Mutational analysis of a minibinder against the ClpB Clp R domain

The starting design is a 63-residue helical minibinder that lays its third helix across the Clp R domain of the chaperone ClpB from Chlamydia trachomatis serovar D, with its second helix touching alongside. All structures and effects on binding come from computation, not from experiment.

Target sequence: MEKFSDAVSEALEKAFELAKNSKHSYVTENHLLKSLLQNPGSLFCLVIKDVHGNLGLLTSAVDDALRREPTVVEGTAVASPSPSLQQLLLNAHQEARSMGDEYLSGDHLLLAFWRSTKEPFASWRKTVKTTSEALKELITKLRQG

Starting design: MLTKEERLELFKKLYPGSPELAKKFEESLNKNELDDDTYIIFFELFGIFYEEEMKNKKKKKKQ

Folding the sequences together gives this model.
């Protein structure tokens, strides 16, 4: 049954809490991205720093996107995974399978974000000149386990 | 390999406290062609959100 690493499960829990506290009806990939960015010591953030990505700019863009997310009035349904979050996780699972890994971890999420068409990450990542293969190599060197 | 209907029934039996999440899970199954391995990704995702929802209802009631 367990397909997510503990770190990914925790990030998804935090993304749910963010959506609930913000009165958003969807937990989106941007809610997940916000929770990942709140851990600057994570592999996700360390890899971005290593490729000279501007984390401050990304954080500001994500906050703006979340501020624009439609809020719900009282009595609406419980927050649920958005189509964009579902697609991100399917793509991350495909990355895990291609790497021969059993668990979906933060490094697979980063690779999935690097291929995402959703804003603001898609536009922001174009300011960083790297390939998915280069990121996989870097992730392998930074993460020993 | 479980059918879509069997997957939904299993979800409802394991996570009976949120008809709303079960409905959203069904919608996701209808929109996606999932093999058994990828179905488990969605099952776990919705399960995490179910558990967080139940934490929020803890002091008032359980299902």
């Amino acid at each position: 049954m367990e397909k997510f690493s503990d770190a990914v499960s925790e990030a998804l829990e935090k993304a749910f809490e963010l959506a609930k506290n913000s009165k958003h009806s969807y937990v989106t990939e941007n809610h997940l991205l916000k929770s990942l960015l709140q851990n600057p010591g994570s592999l996700f953030c360390l890899v971005i720093k290593d490729v000279h990505g501007n984390l401050g700019l990304l954080t500001s863009a994500v906050d703006d996107a979340l501020r624009r997310e439609p809020t719900v009035v009282e009595g609406t349904a419980v927050a649920s995974p958005s189509p964009s979050l579902q697609q991100l996780l399917l793509n991350a699972h495909q990355e895990a399978r291609s790497m021969g890994d059993e668990y979906l971890s933060g490094d697979h999420l980063l690779l999935a974000f690097w291929r995402s068409t959703k804003e603001p990450f898609a536009s922001w990542r174009k300011t960083v000149k790297t390939t998915s293969e280069a990121l996989k190599e870097l992730i392998t060197k930074l993460r020993q386990g | 390999m479980l059918t879509k209907e069997e997957r939904l029934e299993l979800f409802k039996k394991l996570y009976p406290g949120s008809p709303e999440l079960a409905k959203k899970f069904e919608e996701s199954l209808n929109k996606n062609e999932l093999d058994d391995d990828t179905y488990i990704i969605f099952f776990e995702l919705f399960g995490i959100f179910y558990e967080e929802e139940m934490k929020n209802k803890k002091k008032k009631k359980k299902q």

Binder Ile41, Leu45, Ile48 and Phe49 cover a largely hydrophobic patch that includes target Phe4, Leu12, Phe16, Pro81 and Leu89. The third helix begins near target Lys3, His93 and Arg97 and later passes target Glu13, Glu17 and Lys20. Each design is made from and compared with the reference, the best binder so far.

Design 1 mutates Asp37 to Trp and Asn56 to Leu. Asp37 forms salt bridges with target Lys3 and Arg97 and a hydrogen bond with target His93, while Asn56 touches target Lys20. Predicted binding is essentially unchanged, and neither mutation is kept. Trp37 lies against the same partners, and Leu56 adds target Phe16, so extra packing may offset the lost polar bonds.

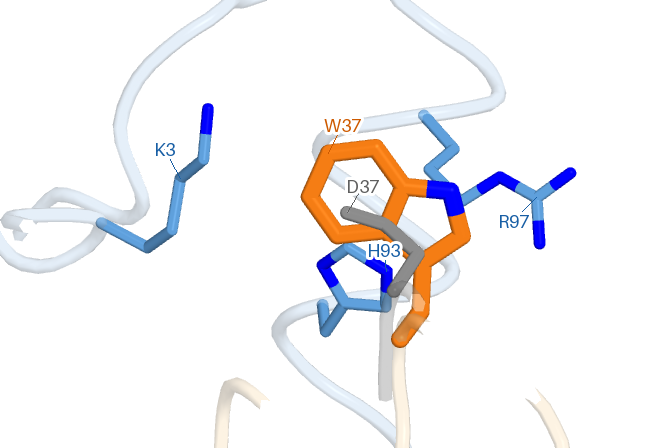
Asp37 to Trp, with the old side chain gray, the new one orange, and target Lys3, His93 and Arg97 blue. Dashes in these pictures mark polar contacts in a single prediction; the text counts only contacts that most of the models share.

Design 2 changes Leu34 to Asp and Glu52 to Gln. Leu34, in a loop, touches target Leu90; Glu52 rests on target Glu13 and Phe16, with target Glu17 also near. The pair is predicted to strengthen binding and gives the new reference. Asp34 makes no lasting contact, whereas Gln52 retains the packing and hydrogen bonds to target Glu17. Relief of repulsion between glutamates is the likely reason, although neither mutation is tested alone.

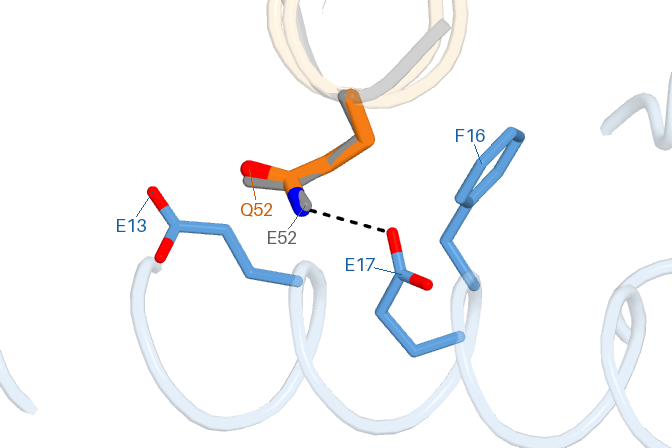
Glu52 to Gln beside target Glu13, Phe16 and Glu17.

Design 3 combines Thr38 to Ile, against target Leu90, with Ile40 to Glu, against target Lys3. Expected affinity holds level, and the reference stays. Ile38 keeps its contact, and Glu40 reaches target Met1 and forms a salt bridge with target Lys3. Packing lost elsewhere, including that of binder Asp37 on target Arg97, may cancel any benefit.

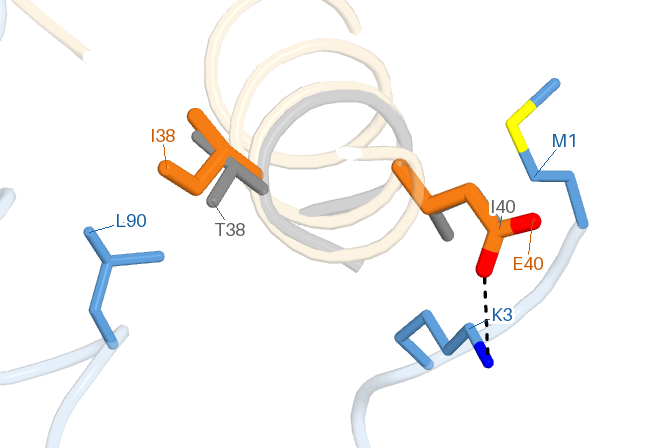
Ile40 to Glu and Thr38 to Ile with target Met1, Lys3 and Leu90.

Design 4 carries Asp37 to Glu and Ile41 to Val. Asp37 touches target His93 and pairs with target Arg97; Ile41 sits among target Phe4, Leu89, Leu90 and His93. No appreciable change in binding is predicted, and both are dropped. Glu37 exchanges the salt bridge for a hydrogen bond to target His93. Val41 keeps the same neighbors, suggesting that a smaller branched residue suffices.

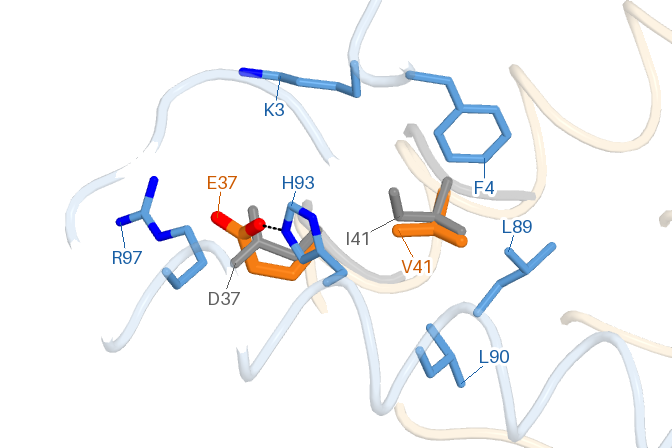
Ile41 to Val and Asp37 to Glu near target Phe4, Leu89, Leu90, His93 and Arg97.

Design 5 mutates Glu20 to Trp and Leu45 to Asn. Glu20 touches target Val78, and Leu45 nestles among target Phe4, Leu12, Pro81 and Leu89. The combination is predicted to weaken binding greatly and is discarded. The binder cannot be placed reliably, so its new contacts are unknown. A polar amide in the hydrophobic center is a plausible cause, but Trp20 may contribute.

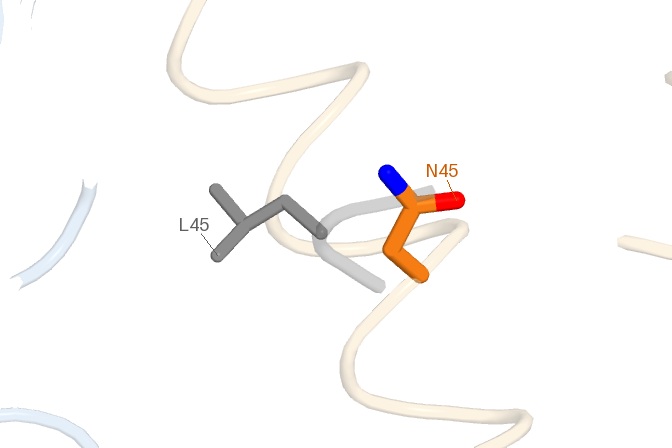
Leu45 to Asn, with the old binder overlaid on the new pose and no target residue near enough to draw.

Design 6 pairs Ile41 to Val, in the site beside target Phe4, with Phe42 to Leu, where the ring meets target Gln86 and Leu90. Computed binding is comparable, leaving the reference in place. Val41 again preserves its contacts, while Leu42 retains only target Gln86. The ring therefore appears dispensable here.

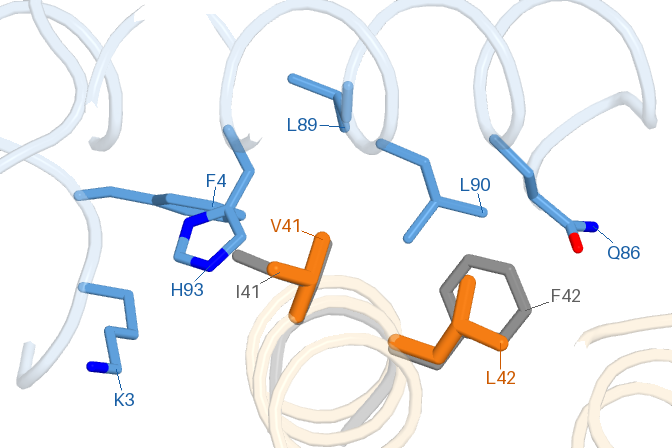
Ile41 to Val and Phe42 to Leu near target Phe4, Gln86, Leu89, Leu90 and His93.

Design 7 changes Glu51 to Asp and Gln52 to Glu. Glu51 has no stable target partner, while Gln52 hydrogen bonds to target Glu17. These mutations are expected to reduce affinity and are not retained. Asp51 stays out of contact, but Glu52 loses the hydrogen bond and returns a negative charge beside target Glu13 and Glu17, which probably explains the decline.

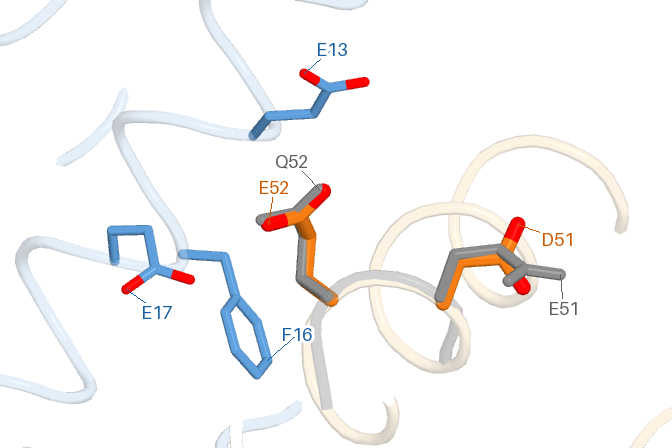
Gln52 to Glu and Glu51 to Asp with target Glu13, Phe16 and Glu17.

Design 8 joins Asp37 to Glu, beside target His93 and Arg97, with Gln52 to Lys, beside target Glu13, Phe16 and Glu17. Predicted affinity is about the same, and the reference stands. Glu37 keeps the salt bridge and hydrogen bonds to target His93. Lys52 touches target Phe16 and Glu17 without forming a salt bridge, perhaps why its positive charge brings no evident advantage.

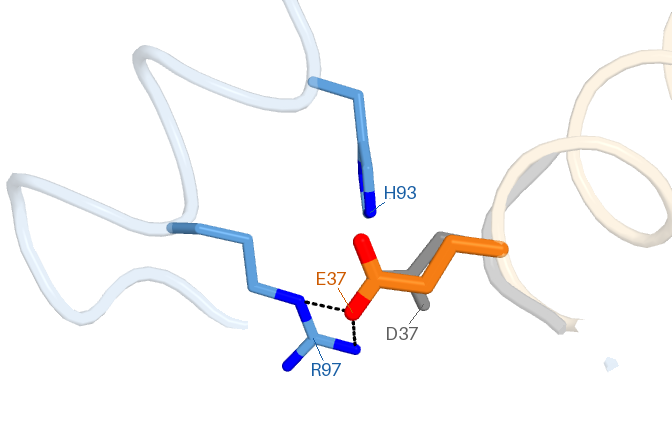
Asp37 to Glu beside target His93 and Arg97.

Design 9 introduces Glu20 to Phe, at target Val78, and Leu45 to Ile, in the hydrophobic center. Modelled binding hardly moves, and neither is adopted. Phe20 still touches target Val78. Ile45 trades target Leu12 for Gln86 while holding target Phe4, Pro81 and Leu89, suggesting that a nonpolar residue of equal size is tolerated.

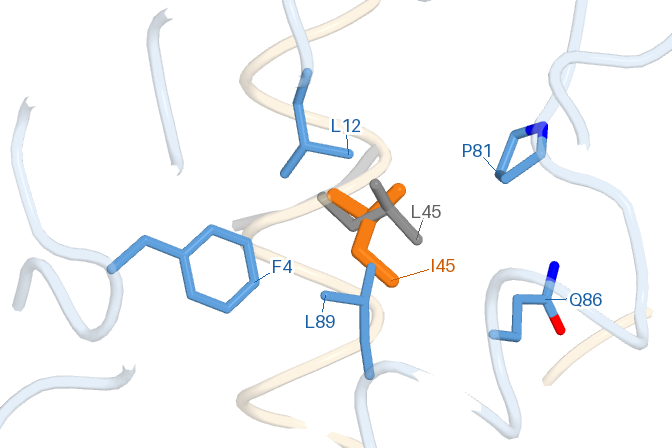
Leu45 to Ile among target Phe4, Leu12, Pro81, Gln86 and Leu89.

Design 10 mutates Asn56 to Phe and Lys60 to Glu. Asn56 hydrogen bonds to target Glu17 and touches target Lys20; Lys60 has no persistent contact. The pair is expected to enhance affinity and is carried forward. Phe56 lies against target Lys20, and Glu60 remains unengaged. Binder Glu53 now meets target Phe16 and forms a salt bridge with target Lys20. Better packing and a more negative environment around that lysine may both help.

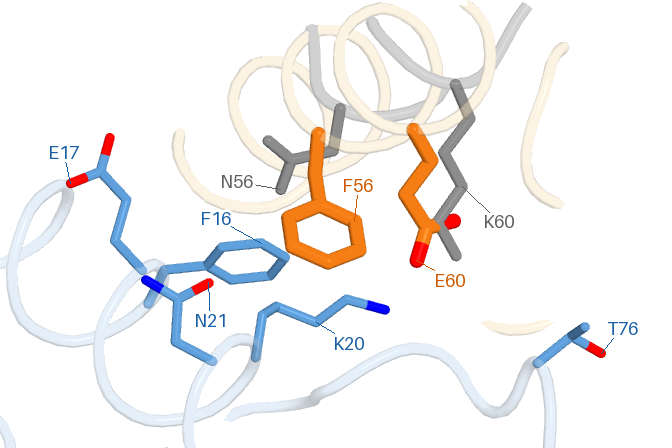
Asn56 to Phe and Lys60 to Glu near target Phe16, Glu17, Lys20 and Asn21.

Design 11 combines Gly17 to Lys and Lys23 to Glu, both off the interface, with Thr38 to Ile and Ile40 to Glu, which face target Leu90 and Lys3, respectively. The set is predicted to leave binding similar and is set aside. None of these positions changes partners, and Glu40 forms no salt bridge this time, consistent with the neutral result.

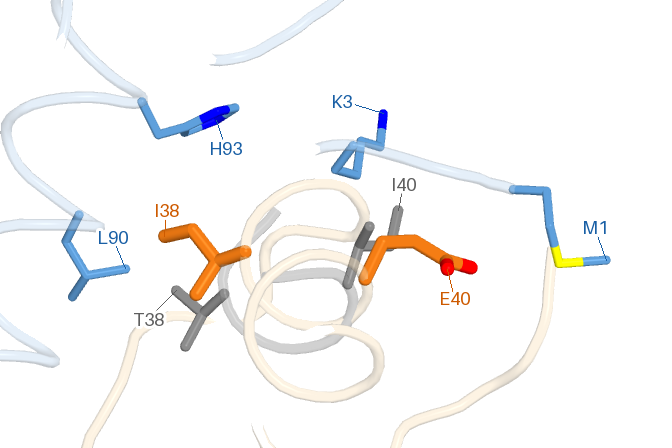
Ile40 to Glu and Thr38 to Ile with target Met1, Lys3, Leu90 and His93.

Design 12 carries Asn32 to Val, Phe42 to Leu, Gln52 to Glu and Phe56 to Asn. Asn32 grazes the target near Gln86 and Leu90, where binder Phe42 packs; Gln52 touches target Glu13 and Phe16, and Phe56 touches target Lys20. Expected affinity is little changed, so the reference remains. Val32 stays marginal, Leu42 loses target Leu90, and Glu52 again faces like charges. The restored hydrogen bond from Asn56 to target Glu17 may compensate, but the contacts do not clearly explain the absent penalty.

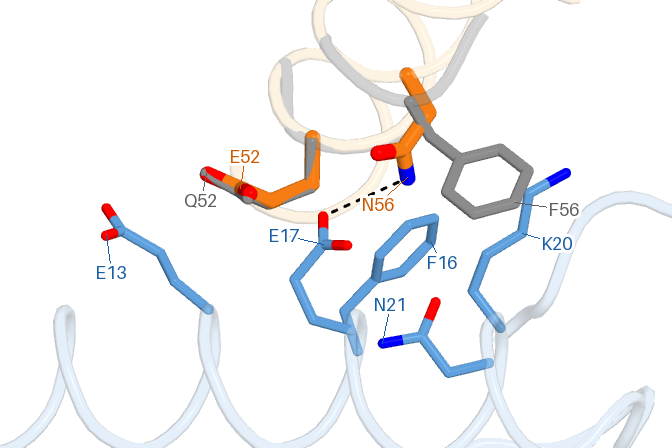
Gln52 to Glu and Phe56 to Asn near target Glu13, Phe16, Glu17 and Lys20.

Design 13 changes Asn32 to Gln, Leu45 to Val, Ile48 to Tyr and Phe56 to Val. Asn32 is peripheral, Leu45 fills the hydrophobic center, Ile48 touches target Phe4, Ser9 and Leu12, and Phe56 meets target Lys20. The set is expected to reduce affinity sharply and is rejected. Val45 loses target Phe4 and Leu12, while Tyr48 keeps its neighbors and hydrogen bonds to the backbone of target Ser9 and Glu13. Gln32 is unengaged, and Val56 adds target Phe16. An underfilled center beside a bulky tyrosine may disturb the fit, although no mutation is isolated.

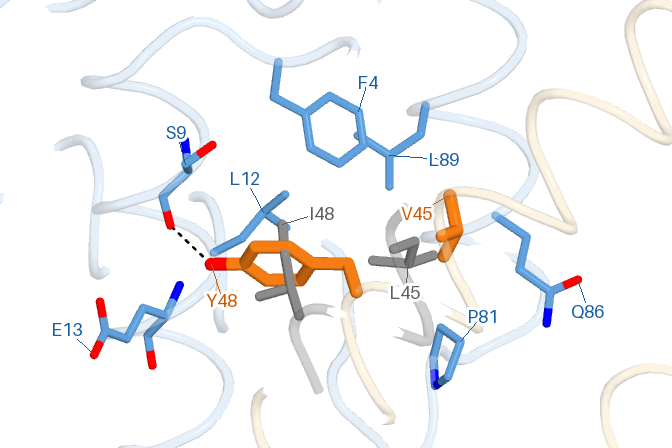
Ile48 to Tyr and Leu45 to Val among target Phe4, Ser9, Leu12, Glu13, Pro81 and Leu89.

Design 14 mutates Phe46 to Val, at target Pro81, and Gln52 to Leu, at target Glu13 and Phe16. It is predicted to weaken binding severely and is not kept. No dependable bound arrangement emerges, so contacts cannot explain the loss. Removing an aromatic ring or placing leucine beside acidic residues could each be costly.

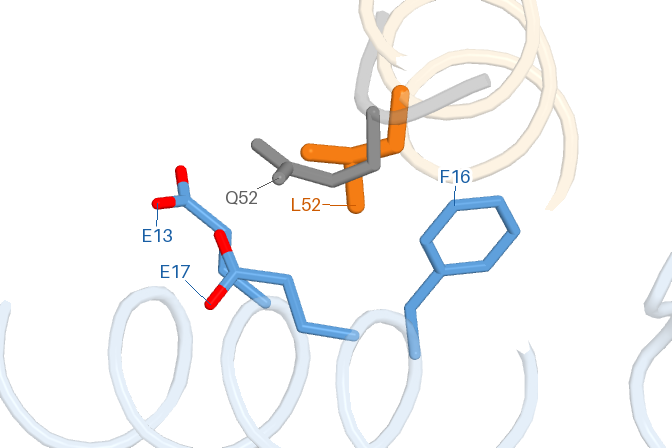
Gln52 to Leu with target Glu13, Phe16 and Glu17.

Design 15 introduces Asp37 to Glu, Ile40 to Glu and Gly47 to Ala. Asp37 contacts target His93 and Arg97, Ile40 touches target Lys3, and Gly47 has no regular partner. The mutations are predicted to strengthen binding and enter the reference. Glu37 hydrogen bonds to target His93 but loses the salt bridge, while Glu40 gains one with target Lys3. Ala47 makes no contact but may stabilize the helix. Each glutamate appears earlier in designs without a gain, so the alanine or the combination may matter.

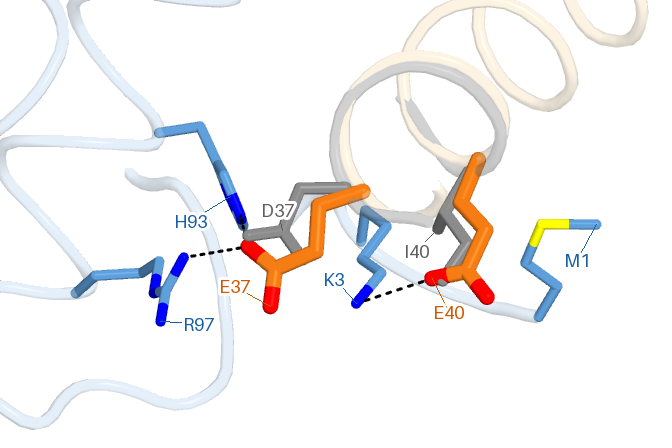
Asp37 to Glu and Ile40 to Glu near target Met1, Lys3, His93 and Arg97.

Design 16 reverts Glu37 to Asp, Glu40 to Ile and Gln52 to Glu, whose partners include target His93, Lys3 and Glu13, respectively. A large reduction in affinity is expected, and the reference is retained. Asp37 regains the salt bridge to target Arg97, but Ile40 leaves target Lys3 for Met1, and Glu52 sits near target Glu13 and Glu17. The lost lysine pairing and renewed repulsion may act together.

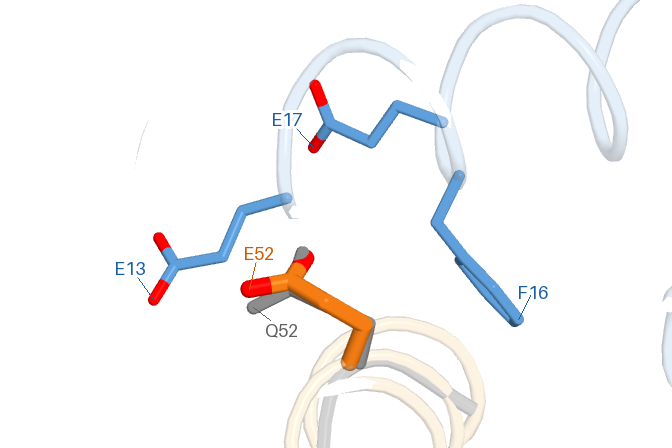
Gln52 to Glu beside target Glu13, Phe16 and Glu17.

Design 17 combines Glu5 to Lys, Asn32 to Val, Glu33 to Pro and Lys57 to Arg. Of these, only Asn32 brushes the target, at Gln86 and Leu90. The set is expected to enhance affinity and is adopted. Arg57 grazes target Val78, and the others make no lasting contact, so the interface does not explain the gain. Pro33 might stiffen the loop before the third helix.

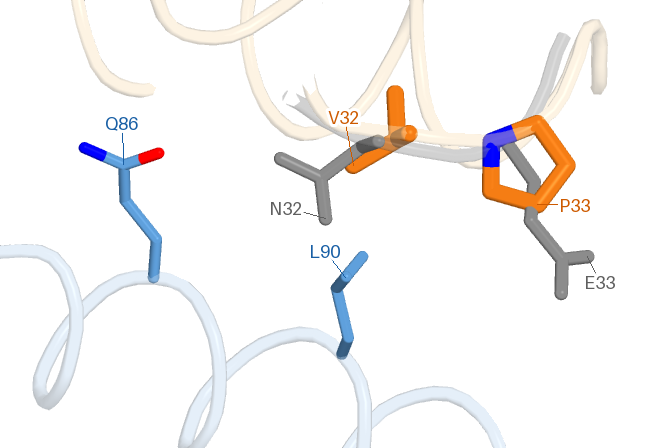
Asn32 to Val and Glu33 to Pro near target Gln86 and Leu90.

Design 17 is the best overall, with a confidently modelled interface and far stronger predicted binding than the start. It accumulates the mutations of designs 2, 10, 15 and 17.

Final design: MLTKKERLELFKKLYPGSPELAKKFEESLNKVPDDDETYEIFFELFAIFYEQEMKFRKKEKKQ

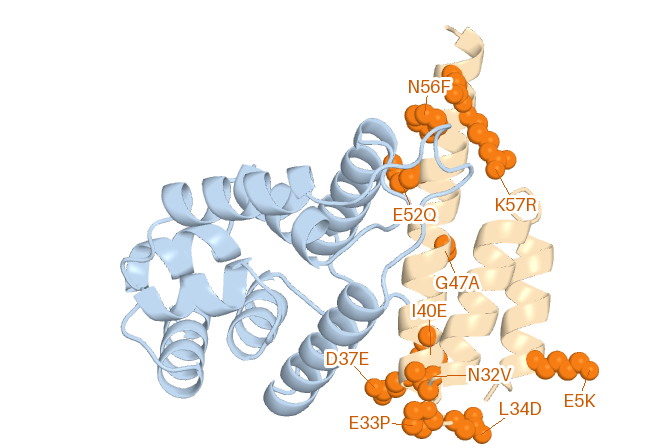
The final complex, with the target pale blue, the binder pale orange and side chains that differ from the start as orange spheres.

The predictions favor a helix whose nonpolar face, binder Ile41, Leu45, Ile48 and Phe49, covers the patch around target Phe4, Leu12, Pro81 and Leu89. Binder Phe42 and Phe46 flank this face, and the second helix rests on target Val78 and Ser80. Conservative replacements such as Val41, Leu42 and Ile45 appear tolerated.

Around this center, the favored binder offers Glu37 to target His93 and Arg97, Glu40 to target Lys3, and Glu44 to the backbone of target Lys3 and Phe4. Farther along, neutral, polar Gln52 lies by the target's acidic Glu13 and Glu17, while acidic Glu53 and aromatic Phe56 meet target Lys20. Residues that may steady the binder, such as Ala47 and Pro33, also accompany predicted gains.

The predictions generally disfavor a negative charge at binder position 52. They also argue for caution with a polar or smaller residue at 45, a bulky one at 48, and Val46 together with Leu52, although each of these losses comes from combined mutations.